Biochemist: The target is a phage terminase from Klebsiella.

Target sequence: MLTPAQRHFQKVMAERRGISDERDAETRTAHEQILFRLHMHKSSLSQIQSRQAKAAVKASILPEFQGWIDGTIEGDSGRADPVITTLMVWAVDCSDYALALRIGRYVVKHGLRHAG

Starting minibinder: EREEEEEEEEEEEEEEEEEFLEVEGDEENAEEALAEKILALQALLPFMEENPGAFSPSARRRLRRLYERVRERYERLVQ

Computed backbone of the complex, before any changes:
């Protein structure tokens, strides 16, 4: 569970990543941190066999990424980001269609691809 | 027993779909809200078809069904 300050930091970094140079160490580090967090959750999910149980866990995880989601969409840069496309898929998996479409419009607008 | 579990799963899916389809306000606001959902789904469905490994069979079925239901409700409103 992220604190309000941590969520705000995520949002600022995600938004700033869209306008910064790819060499910007601060935004690159923040993206690496969010990727690591996603990876840890993928690892935990792999231990769950039931699709229903996975969906419930994904629903509990998605709020941790809300700052990243908000900042990425508001920054509107279209930079490649496997985090945002994975979160879109997870939103569909847990039947959060409003979130899925919000992210989906961004993904389609910028022609992003899902790497897997 | 399996039939009971499948019925519960379908009921939950229908509840989620109905929640998404709910529009508050008068009929013109409802028509506009549903049209916006249709446009968003029309954009997202091709992405899903172009990325078949990203979405589970269940997710693909649910998105296609959702689109059909939004369209049907919209058509009913505009008749």

Structural biologist: Every structure and every effect on binding here is a computational prediction, not a measurement.

Biochemist: The binder's F20, in helix 1, rests against the target's Y97, A98 and L101. Is F20→L something I'd regret ordering?

Structural biologist: Probably; predicted binding gets far worse. The variant can't be placed reliably on the target. Leucine is still hydrophobic, so I infer that this patch needs the ring's size or flat shape.

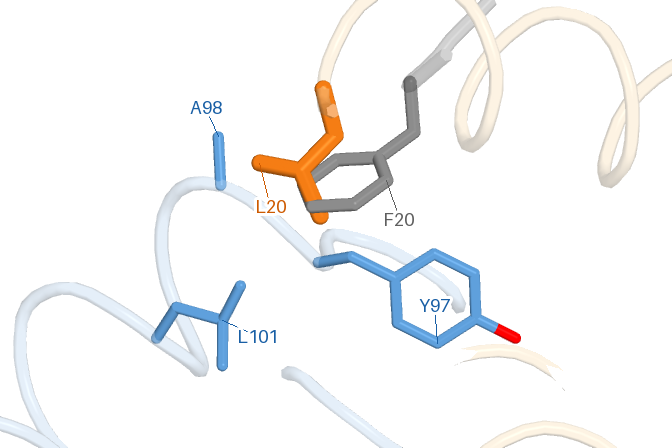
Binder edit F20→L, with the old side chain gray, the new one orange, and target residues Y97, A98 and L101 blue. Dashes in these pictures mark polar contacts in a single prediction; the text goes by what most predictions agree on, which may be fewer bonds.

Biochemist: A43, in binder helix 2, touches the target's V108. Does A43→V weaken the interaction?

Structural biologist: Yes, it is predicted to, and no trustworthy bound arrangement emerges. A branched side chain may be too bulky where the helices approach each other.

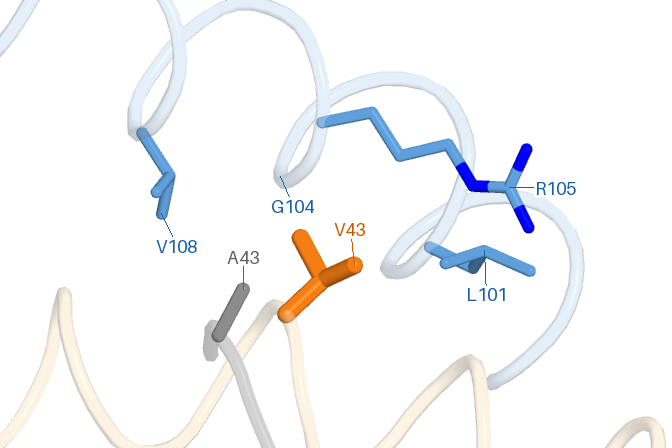
Binder edit A43→V, with target residues L101, G104, R105 and V108.

Biochemist: Next door, the binder's L44 lies against target M88 and L101. Does the L44→I variant enhance binding?

Structural biologist: No, it reduces modelled binding, so the starting design remains the current lead. Isoleucine meets target G104 instead. Branching nearer the backbone probably fits this surface less well, despite the same volume.

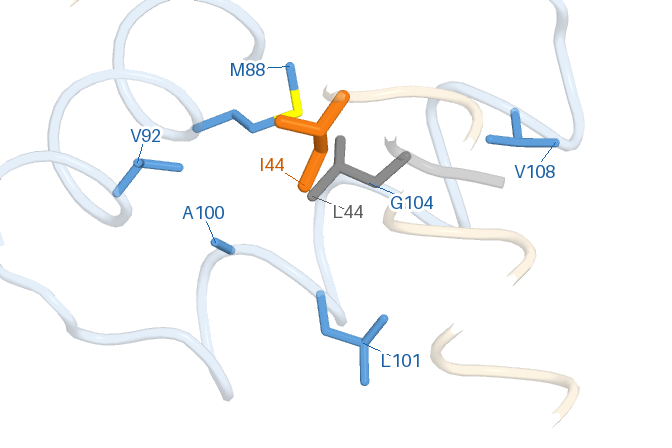
Binder edit L44→I, with target residues including M88, L101 and G104.

Biochemist: K37, in binder helix 2, grazes target L101. R62, in helix 3, hydrogen-bonds to the target's S95, Y97 and V92 backbone. Is K37→R together with R62→L harmful or helpful?

Structural biologist: Very harmful, according to the prediction, which finds no convincing placement. Leucine's side chain can't make those hydrogen bonds, a plausible cause, but the effects of the two edits can't be separated.

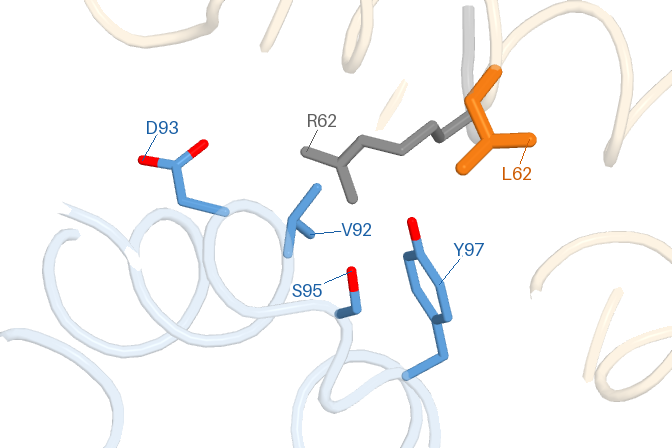
Binder edit R62→L, with target residues V92, D93, S95 and Y97.

Biochemist: Take that same hydrogen-bonding arginine. After R62→K alone, how well does the binder bind?

Structural biologist: Better than before, by prediction, and this becomes the current lead. Lysine hydrogen-bonds to target S95 and the D93 backbone, and leans on Y97. Elsewhere, binder L44 loses its packing with target L101, as does binder L63 with Y97. A shorter, positively charged donor may fit this polar spot more comfortably.

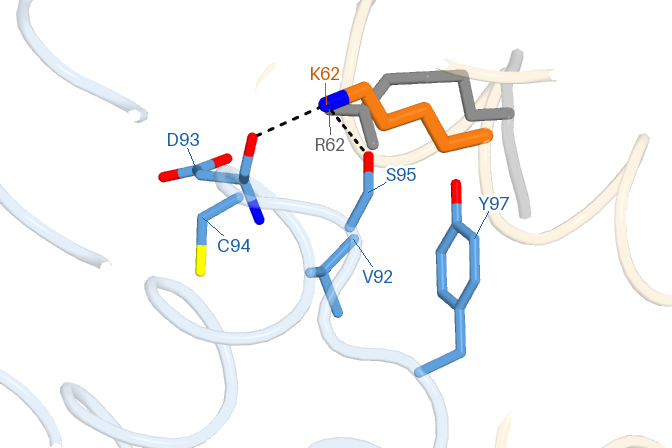
Binder edit R62→K, with target residues V92, D93, C94, S95 and Y97.

Biochemist: E17, in binder helix 1, contacts target Y97. Does the E17→I variant show enhanced affinity over the current lead?

Structural biologist: No, predicted affinity is comparable, so E17 stays. Isoleucine also touches Y97, and binder K37 settles against target L101. Extra hydrophobicity here seems to add little.

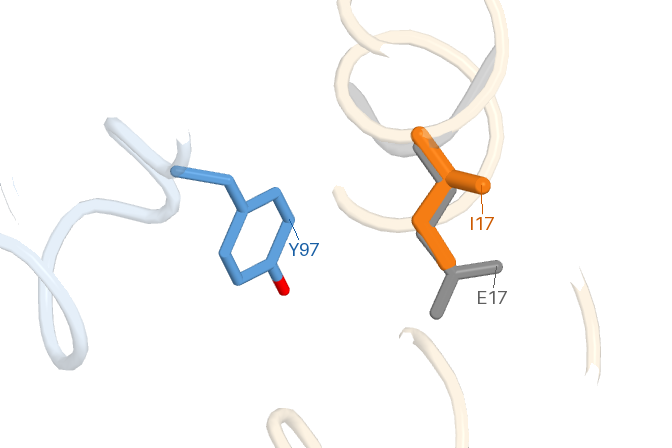
Binder edit E17→I, with target residue Y97.

Biochemist: E8, also in binder helix 1, just brushes target Q52. Would I regret ordering E8→Y?

Structural biologist: Not really; computed binding is about the same, though the edit isn't kept. Tyrosine finds no lasting contact, probably because it sits at the fringe of the interface.

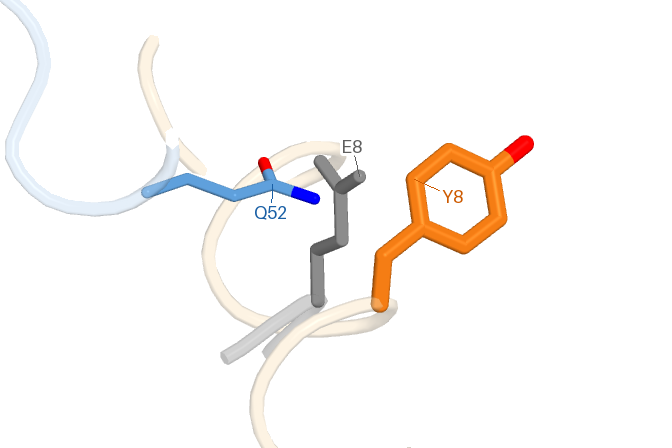
Binder edit E8→Y, with target residue Q52.

Biochemist: Farther along that helix, E16 sits against target S95. Does E16→R weaken the interaction?

Structural biologist: No, the modelled interaction tightens, and R16 joins K62 in the current lead. Arginine touches the same serine, so the contacts don't explain the gain. Positive charge may suit the surroundings, which include the target's D93.

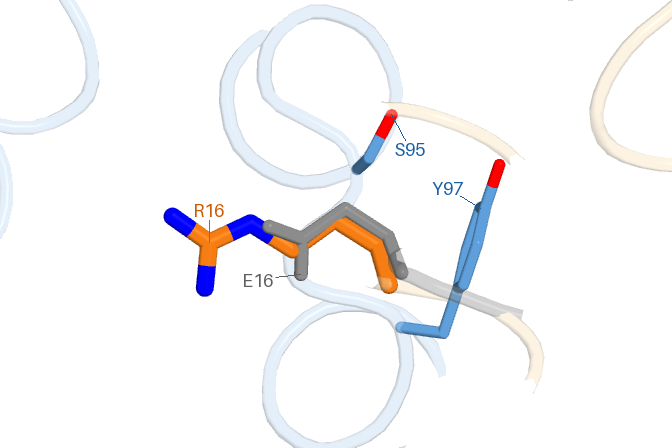
Binder edit E16→R, with target residues S95 and Y97.

Biochemist: E9, in binder helix 1, only skims target R51 and Q52. Does E9→A enhance binding?

Structural biologist: No, predicted binding is essentially unaltered, and E9 remains. Alanine rests against Q52, and the glutamate's charge seems dispensable in this design.

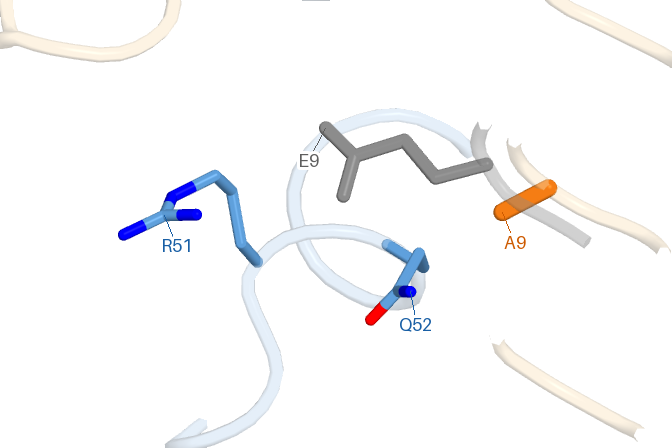
Binder edit E9→A, with target residues R51 and Q52.

Biochemist: In the current lead, the binder's E8 has no persistent target contact. Is E8→Q harmful or helpful?

Structural biologist: Neither, the prediction suggests, so it isn't adopted. Glutamine finds no stable partner either. Like the tyrosine result, that points to a position contributing little.

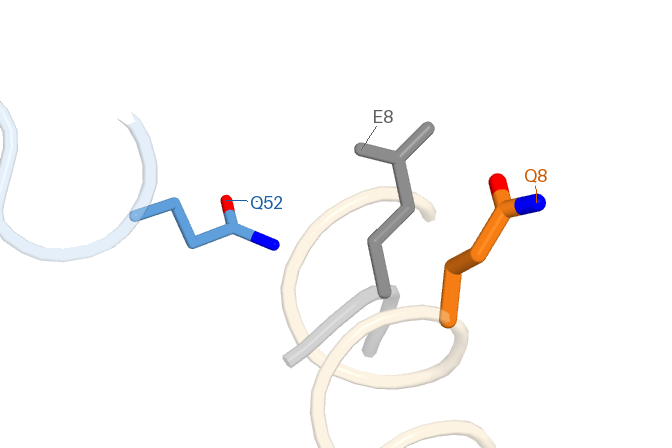
Binder edit E8→Q, with target residue Q52.

Biochemist: L44, in binder helix 2, now only lightly touches target M88, L101, G104 and V108. How well does the binder bind after L44→N?

Structural biologist: Far less well, as modelled, so leucine stays. Yet asparagine packs against M88, L101 and G104, and binder N51 gains contact with target H114. The likely cost is burying a polar amide among nonpolar groups, which can't replace its hydrogen bonds to water.

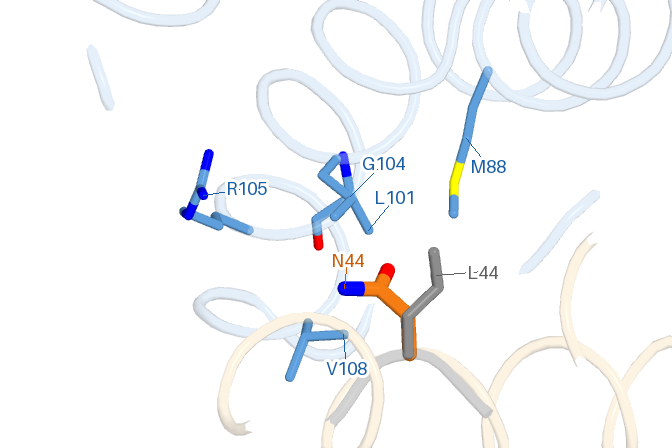
Binder edit L44→N, with target residues M88, L101, G104, R105 and V108.

Biochemist: E50, in binder helix 2, forms a salt bridge with R113 in a target loop. Does E50→R give higher affinity than the current lead?

Structural biologist: No, expected affinity is comparable, and E50 is retained. Arginine has no steady partner, while binder L44 gains packing with target M88. The bridge may be worth little because water competes for both charges.

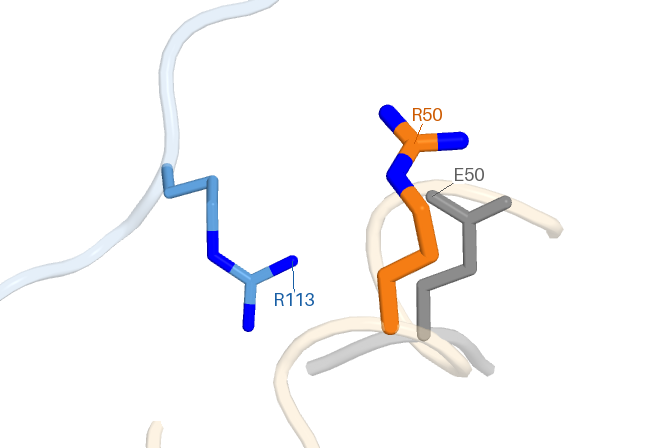
Binder edit E50→R, with target residue R113.

Biochemist: F47, in the same binder helix, lies against target M88, V107 and R113. Is F47→V an order I'd regret?

Structural biologist: Not really; predicted binding hardly changes, and the current lead keeps F47. Valine only just reaches target V107 and V108, while binder L44 settles onto target G104. This ring appears less important than its contacts suggest.

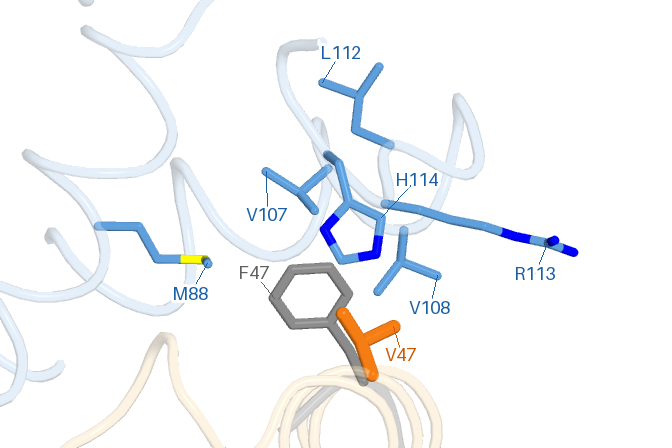
Binder edit F47→V, with target residues including M88, V107, V108 and R113.

Biochemist: A40, in binder helix 2, touches target L101 and R105, and S58, in helix 3, touches target R51. Do A40→D and S58→R together weaken the interaction?

Structural biologist: No, it is predicted to tighten, and both enter the current lead. Aspartate keeps alanine's contacts and adds a salt bridge to R105. R58 lies against R51, bringing like charges close. Binder E5 gains a hydrogen bond to target S50, binder E17 meets target Y97, and binder F47 trades target M88 for L112. The bridge may outweigh the repulsion, but neither edit is tested alone.

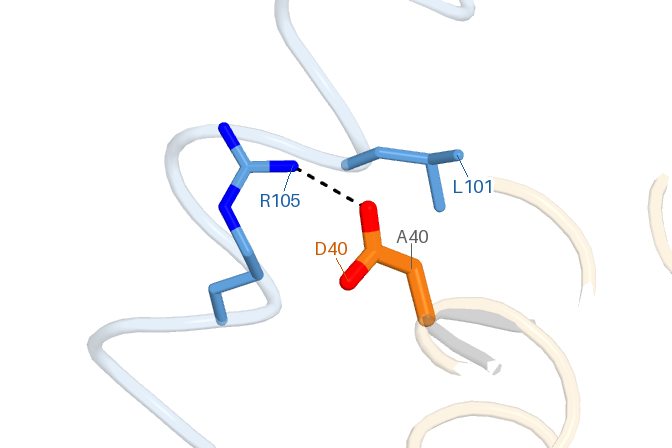
Binder edit A40→D, with target residues L101 and R105.

Biochemist: A54, in the binder loop between helices 2 and 3, contacts target H114. Does A54→L enhance binding?

Structural biologist: Yes, computed binding improves, and the edit is carried forward. Leucine reaches T85 and V89 on a target helix instead. Binder F55 gains packing with target M88 and V92, and binder F47 shifts from target L112 to R113. The larger side chain probably helps seat the loop on this mostly nonpolar surface.

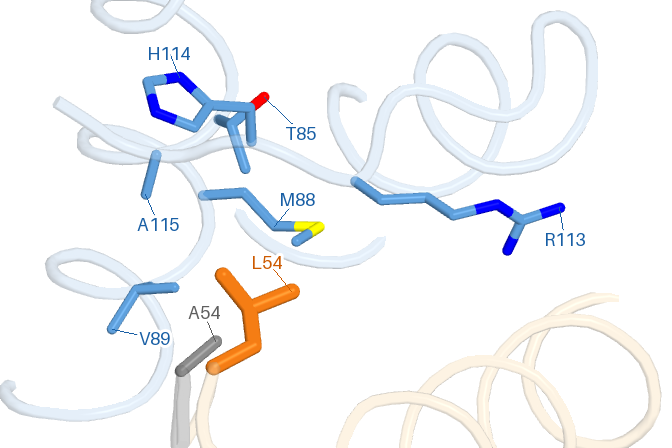
Binder edit A54→L, with target residues including T85, M88, V89 and H114.

Biochemist: Back in binder helix 1, R16 rests on target S95. Is R16→D harmful or helpful?

Structural biologist: Harmful to predicted binding, so arginine stays. Aspartate still touches S95. Both acidic residues fare worse than arginine here, which suggests a charge preference, though length could also matter.

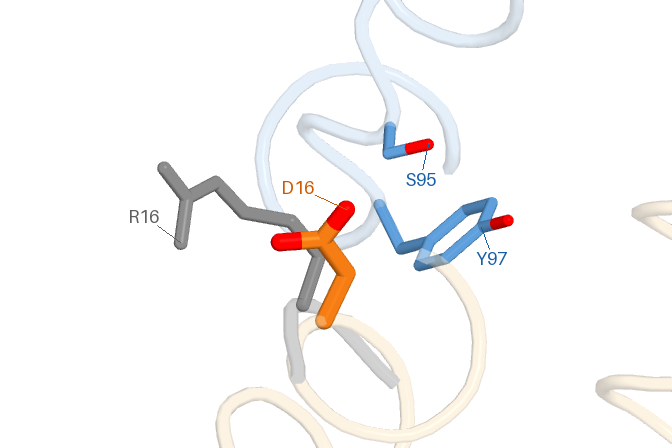
Binder edit R16→D, with target residues S95 and Y97.

Biochemist: Which design comes out best overall?

Structural biologist: The one carrying E16→R, A40→D, A54→L, S58→R and R62→K. It is predicted to bind far better than the start, with a confidently modelled interface.

Final sequence: EREEEEEEEEEEEEEREEEFLEVEGDEENAEEALAEKILDLQALLPFMEENPGLFSPRARRKLRRLYERVRERYERLVQ

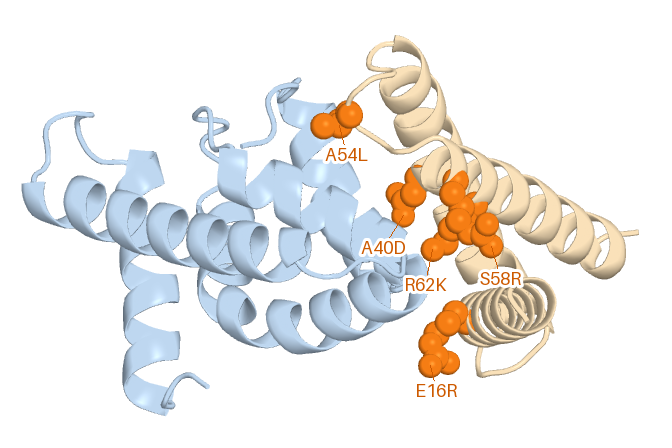
The whole final complex, with the target pale blue, the binder pale orange, and side chains that differ from the start as orange spheres.

Biochemist: So what does this target want from a binder?

Structural biologist: The predictions favor well-fitted hydrophobic side chains against its helices. That means binder F20 over target Y97, A98 and L101, and binder L54 on target T85 and V89, with a small alanine at binder position 43 and leucine at 44. The binder's L41, F55, L63 and L66 extend that packing, though no variant tests them.

Among polar contacts, they favor binder K62 donating hydrogen bonds to the target's S95 and the V92 and D93 backbone, and arginine rather than an acid at binder position 16. Binder D40, bridging to target R105, is favored as a pair with R58. Binder positions 8, 9, 17, 47 and 50 tolerate the replacements tried, without gain.

On the binder, the predictions argue against shrinking F20 to leucine, placing beta-branched residues at 43 or 44, putting a polar amide at 44, and combining R37 with a nonpolar leucine at 62.